The target is a small CPxCG-related zinc finger protein from bacteria.

Target sequence: MNGRELGGHVELLRLESRGVLDDLPCPACGADTVQVRYTNPFEGEYRVWFLCSRCDFRTRAQASGKPPHYTPERVDEELQEQDRR

Starting nanobody, numbered sequentially along the chain: QVQLQESGGGLVQAGGSLRLSCAASGSISKISDAGWYRQAPGKEREFVAGIDSNGRKGYADSVKGRFTISRDNDTVYLQMNSLKPEDTAVYYCAALVLESGRRRDFILYWGQGTQVTVSS

All structures and effects on binding described here were computed, and none has been tested experimentally.

## Mutant 1: N54D

As a result of N54D in the binder's CDR2, predicted affinity was lost. N54 had made no steady contact with the target, and the mutant could not be placed with confidence, so contacts offered no explanation. The starting design remained the reference, the best design so far.

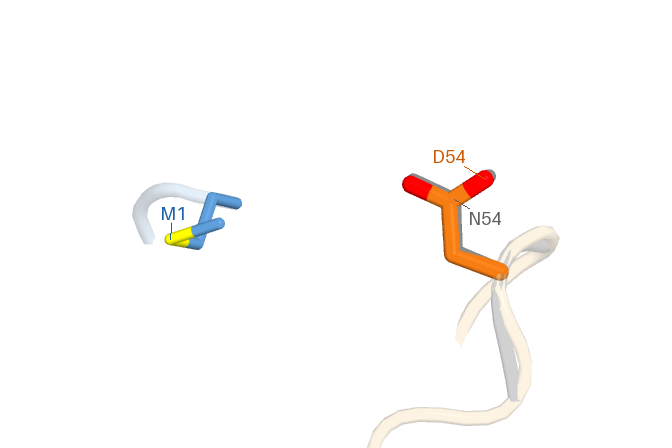
N54D overlaid on the earlier pose near target M1, with the old side chain gray, the new one orange and target residues blue. Here and below, any dashes link polar atoms that lie close in one sampled model; the text goes by what most predictions agree on, which may be fewer bonds.

## Mutant 2: D33Y and D105Q

The predicted consequence of D33Y in CDR1 and D105Q in CDR3 was weakened binding. D33 had hydrogen-bonded to the backbone of target E5 and L6, while D105 had rested against target W49 and R58. No reliable pose emerged, and the two effects could not be separated. Both mutations were dropped.

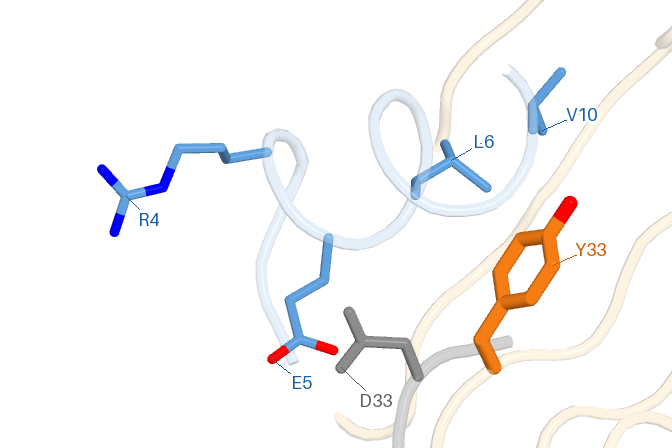
D33Y with target R4, E5, L6 and V10.

## Mutant 3: L108F

With L108F introduced in CDR3, the binder's modeled affinity rose. L108 had packed against target H9 and V10 and made a backbone-to-backbone hydrogen bond with R60. F108 reached target L6, V10, L13 and A61 and paired its backbone with both R60 and Q62, although binder Y37 lost touch with L6. The larger ring probably filled the hydrophobic surface between helix and strand more completely. This mutant became the reference.

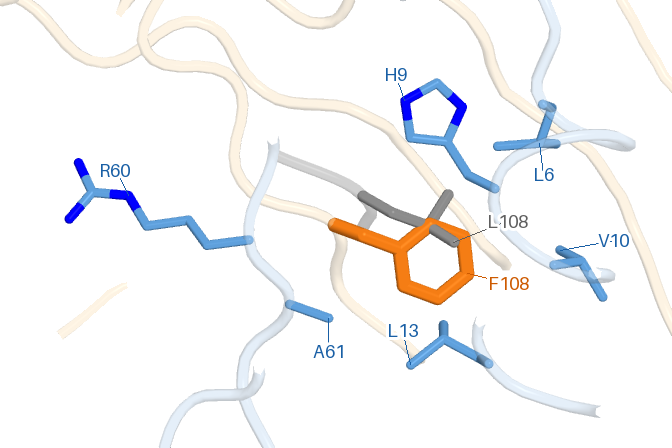
L108F with target L6, H9, V10, L13, R60 and A61.

## Mutant 4: L96I, F106I and I107L

The CDR3 mutations L96I, F106I and I107L were predicted to be strongly unfavorable for binding. L96 had contacted target L6 and H9, F106 had grazed T59 and R60, and I107 had lain against R60 and A61. All three positions stayed hydrophobic, yet the model found no convincing arrangement. No single mutation could be blamed, and none was kept.

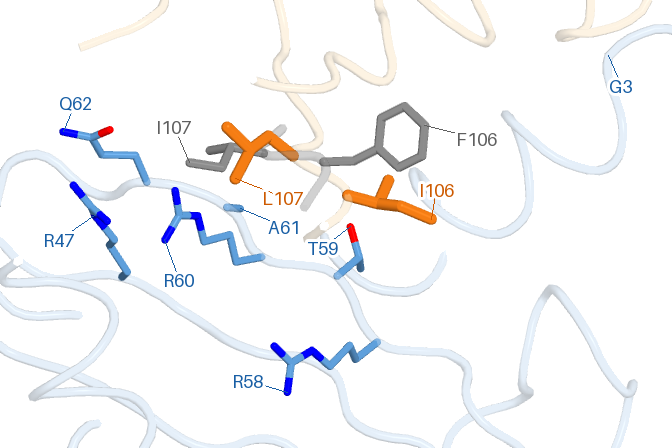
I107L and F106I with target G3, R47 and R58 through Q62.

## Mutant 5: D105P

D105P cost the binder predicted affinity. In the reference, D105 formed a salt bridge with target R60 and a hydrogen bond with Q82. Proline packed against W49 and R60 but could supply neither polar interaction, the likely reason for the loss. Aspartate was retained.

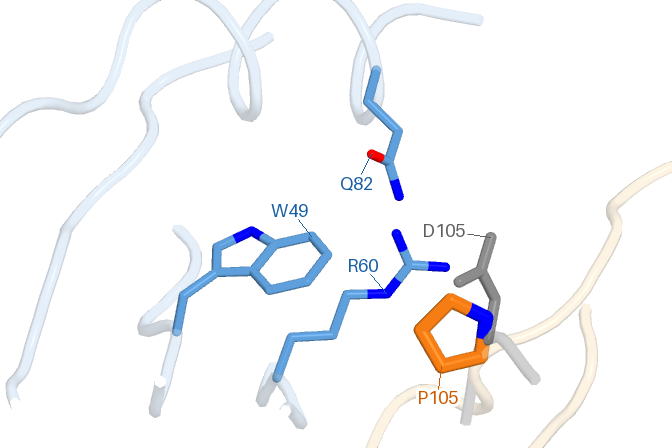
D105P with target W49, R60 and Q82.

## Mutant 6: Y109I

The computed consequence of Y109I in CDR3 was strengthened binding. Tyrosine had packed against target Q62, which isoleucine only brushed, while binder I107 gained a contact with target R47. Any benefit may therefore have been indirect, perhaps because a beta-branched residue suits an extended backbone. Y109I joined L108F in the reference.

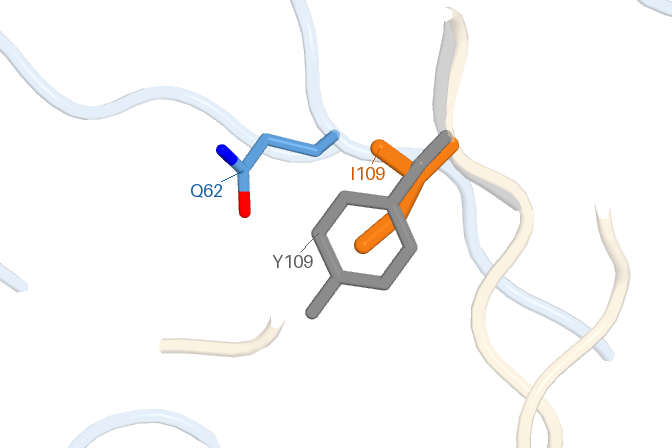
Y109I with target Q62.

## Mutant 7: L96I and I109Y

With L96I introduced and I109Y restoring the tyrosine, predicted affinity fell sharply. The binder adopted a different pose, in which I96 touched target H9, V10 and L13, whereas L96 had touched only H9. Y109 had no lasting contact. Undoing a favorable mutation may have contributed, and the wider reach of I96 belonged to a poorer overall fit. The reference stood.

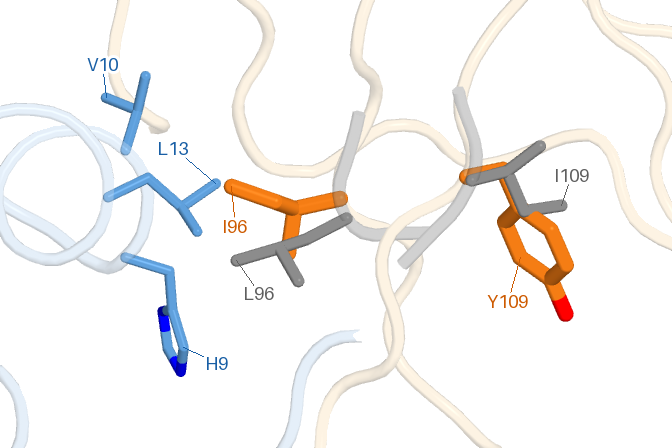
L96I and I109Y with target H9, V10 and L13, the old binder overlaid on the new pose.

## Mutant 8: D33V and G50N

D33V with G50N in CDR2 was roughly neutral for predicted binding. D33 had sat near the like charge of target E5, whereas valine packed against target M1, N2 and L6. Position 50 went from skimming target N2 to packing on G3, and binder S32, L96 and F106 picked up M1. This added contact with the target's N-terminus brought no net benefit, and the pair was set aside.

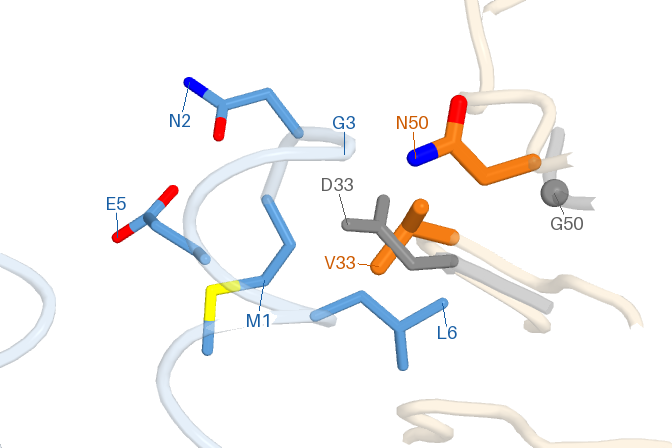
D33V and G50N with target M1, N2, G3, E5 and L6.

## Mutant 9: D105L

As a result of D105L, computed affinity declined. Leucine traded the hydrogen bond to target Q82 for packing against W49 and R58. Binder F106 gained a backbone hydrogen bond to target T59, but I107 lost target R47 and A61, and F108 lost its backbone pairing with Q62. As with proline, nonpolar packing seemed a poor substitute for a carboxylate on this arginine-rich surface. D105 stayed.

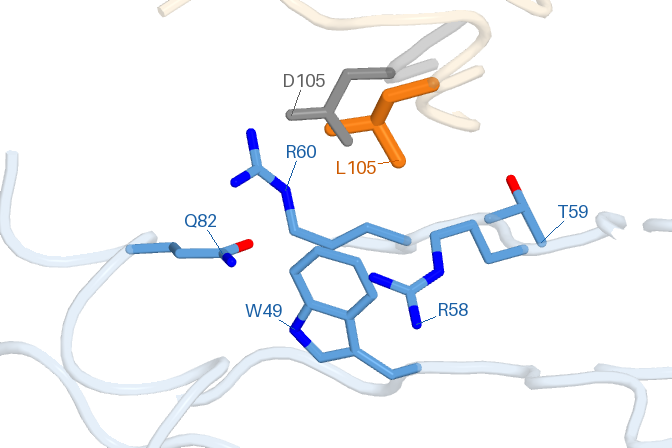
D105L with target W49, R58, T59, R60 and Q82.

## Mutant 10: D33Y

The modeled consequence of D33Y alone was weaker binding. Tyrosine removed the like charge near target E5 and packed against E5 and L6, so the listed interactions did not account for the loss. The ring may have been too bulky this close to the target backbone. It was not adopted.

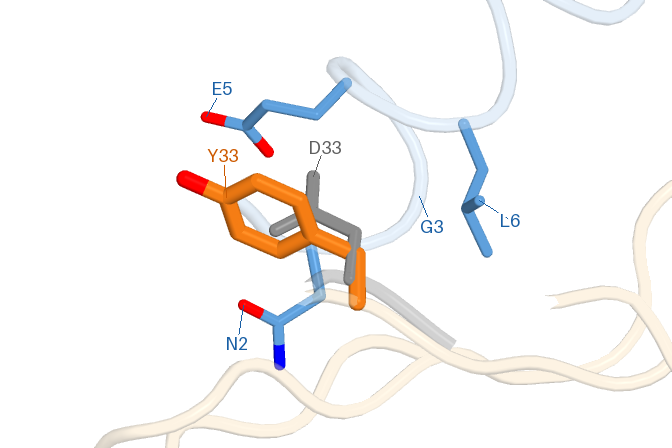
D33Y with target N2, G3, E5 and L6.

## Mutant 11: L96Q

With L96Q introduced, predicted affinity dropped steeply. Leucine had packed against target H9, and the glutamine mutant had no trustworthy pose. A polar amide may be costly beside the partly hydrophobic face of this helix. The reference was unchanged.

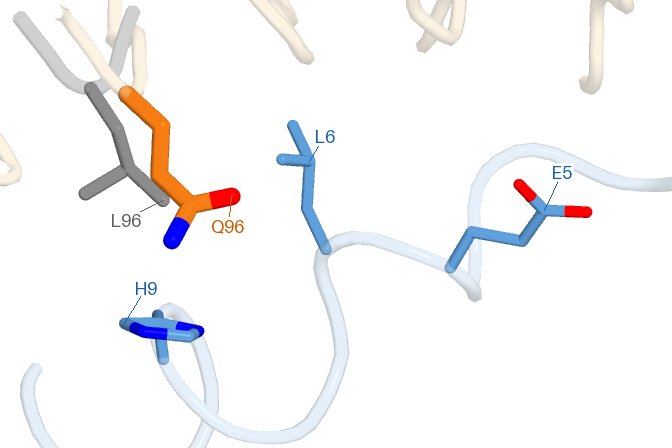
L96Q with target E5, L6 and H9.

## Mutant 12: R56G

R56G in CDR2 was predicted to be about neutral for binding. Arginine and glycine both made only glancing contact with target N2, suggesting that this side chain contributed little. The mutation was not carried forward.

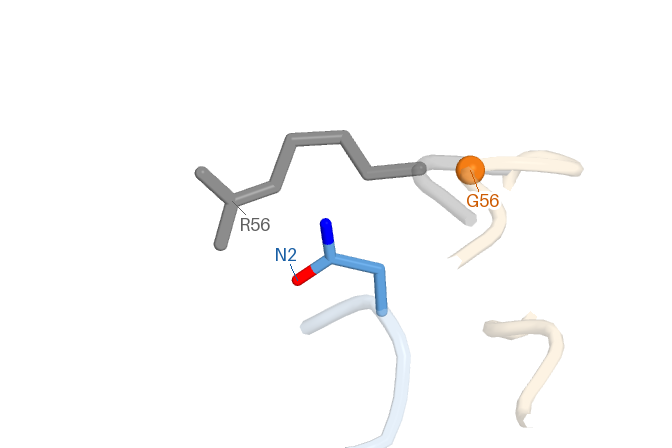
R56G with target N2.

## Mutant 13: L96M and F108Y

As a result of L96M and F108Y, much predicted affinity was lost. L96 had lain against target H9, and F108 against L6, H9, V10, L13 and A61. The mutant's placement was uncertain. A hydroxyl could be unwelcome in that largely nonpolar site, but methionine might equally have been responsible. Both were discarded.

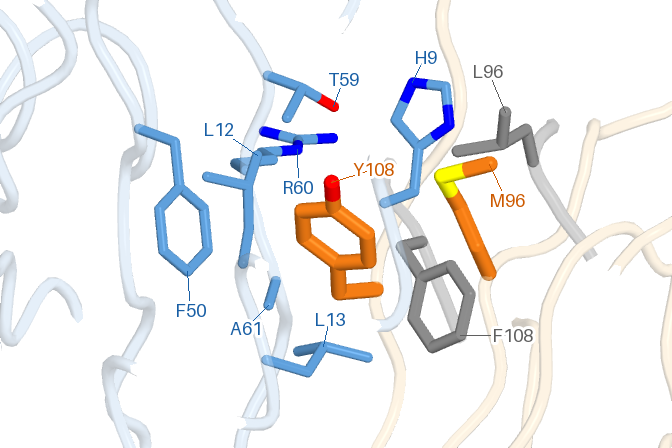
F108Y and L96M with target H9, L12, L13, F50, T59, R60 and A61.

## Mutant 14: D52N

The expected consequence of D52N in CDR2 was essentially preserved binding. Aspartate had grazed target N2, and asparagine touched M1, G3 and E5 just as lightly. The charge seemed to matter little at this peripheral position, and D52 remained.

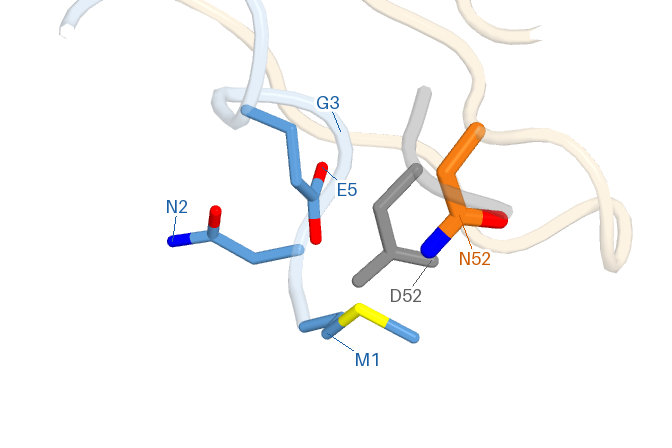
D52N with target M1, N2, G3 and E5.

## Mutant 15: S32I and D33S

With S32I and D33S introduced in CDR1, modeled affinity rose. S32 had lacked a steady partner, whereas I32 packed against target R4. S33 removed a like charge near target E5 and hydrogen-bonded to the R4 backbone. Binder S53 gained hydrogen bonds to E5, although D52 now lay near that same acid.

A better fit to the target's N-terminal loop apparently outweighed the loss of I107's contacts with target R47 and A61, and of F108's with A61. Neither mutation could be credited alone, and both entered the reference.

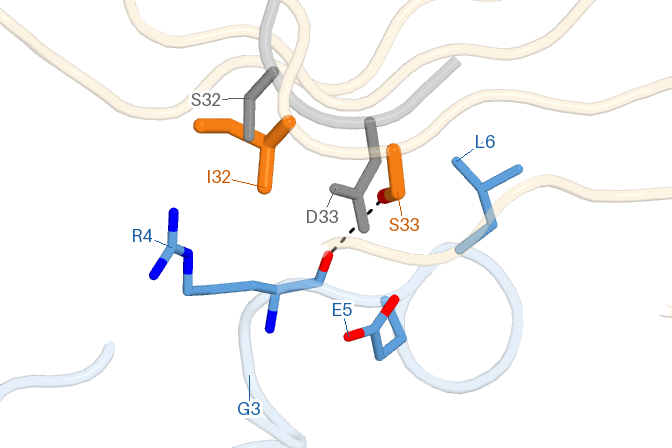
D33S and S32I with target G3, R4, E5 and L6.

## Mutant 16: L96I, R104P and I107L

The CDR3 combination L96I, R104P and I107L was predicted to favor binding. Position 96 kept target R4 and H9 and added E5 and L6. Position 107 extended from target R60 alone to R47, A61 and Q62 as well. Neither residue at 104 steadily touched the target, though proline may have stiffened the loop.

Binder E99 gained a salt bridge with target R47, binder R45 a backbone hydrogen bond to target R14, and S53 a contact with target R4, while F106 lost its backbone pairing with R60. L96I and I107L had both appeared in much poorer mutants, so their value probably depended on the surrounding residues. All three mutations were kept.

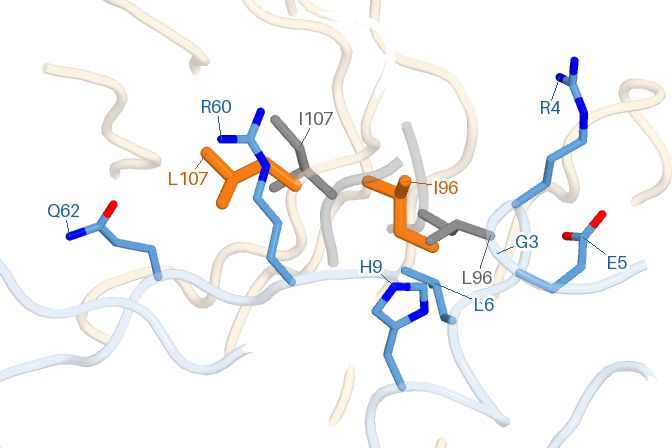
L96I and I107L with target G3, R4, E5, L6, H9, R60 and Q62.

## Mutant 17: D52R

As a result of D52R, predicted affinity was neither appreciably gained nor lost. Arginine removed the like charge near target E5 and packed against it, but formed no salt bridge. As with D52N, the charge here appeared unimportant, and the reference stood.

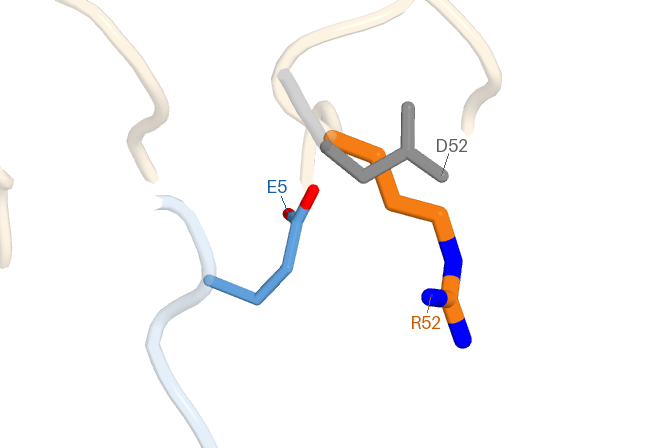
D52R with target E5.

## What the predictions favor

The best design was mutant 16, which carried S32I, D33S, L96I, R104P, I107L, L108F and Y109I. Its interface was modeled with confidence, and its predicted binding was far better than that of the starting design.

Final sequence: QVQLQESGGGLVQAGGSLRLSCAASGSISKIISAGWYRQAPGKEREFVAGIDSNGRKGYADSVKGRFTISRDNDTVYLQMNSLKPEDTAVYYCAAIVLESGRRPDFLFIWGQGTQVTVSS

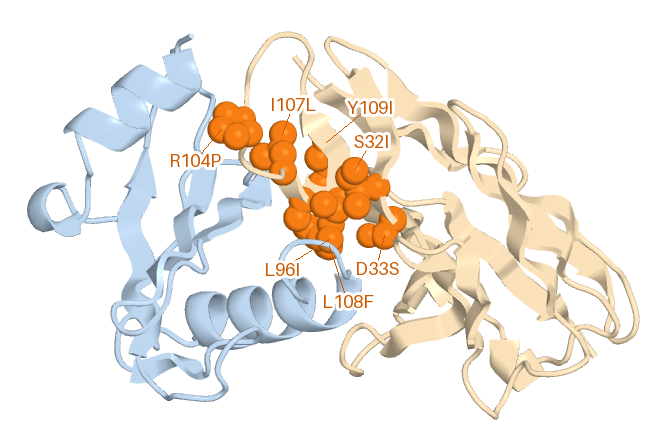
The final complex, with the target pale blue, the binder pale orange and side chains that differ from the start as orange spheres.

The predictions favor hydrophobic cover for the target helix at L6, H9, V10 and L13. Phenylalanine at binder position 108 supplied this while pairing its backbone with target R60 and Q62, supported by Y37, A94, W110 and an aliphatic residue at 96. The target's R47, R58 and R60 suit the acids E99 and D105, with L107 packed alongside and isoleucine preferred over tyrosine at 109. The target's R4 and E5 suit packing from I32 and hydrogen bonds from small serines at 33 and 53.

The predictions argue against tyrosine at 33, glutamine at 96, aspartate at 54 and nonpolar replacements for D105. Changes at 52 and 56 made little difference, and extra contacts alone did not reliably improve modeled binding.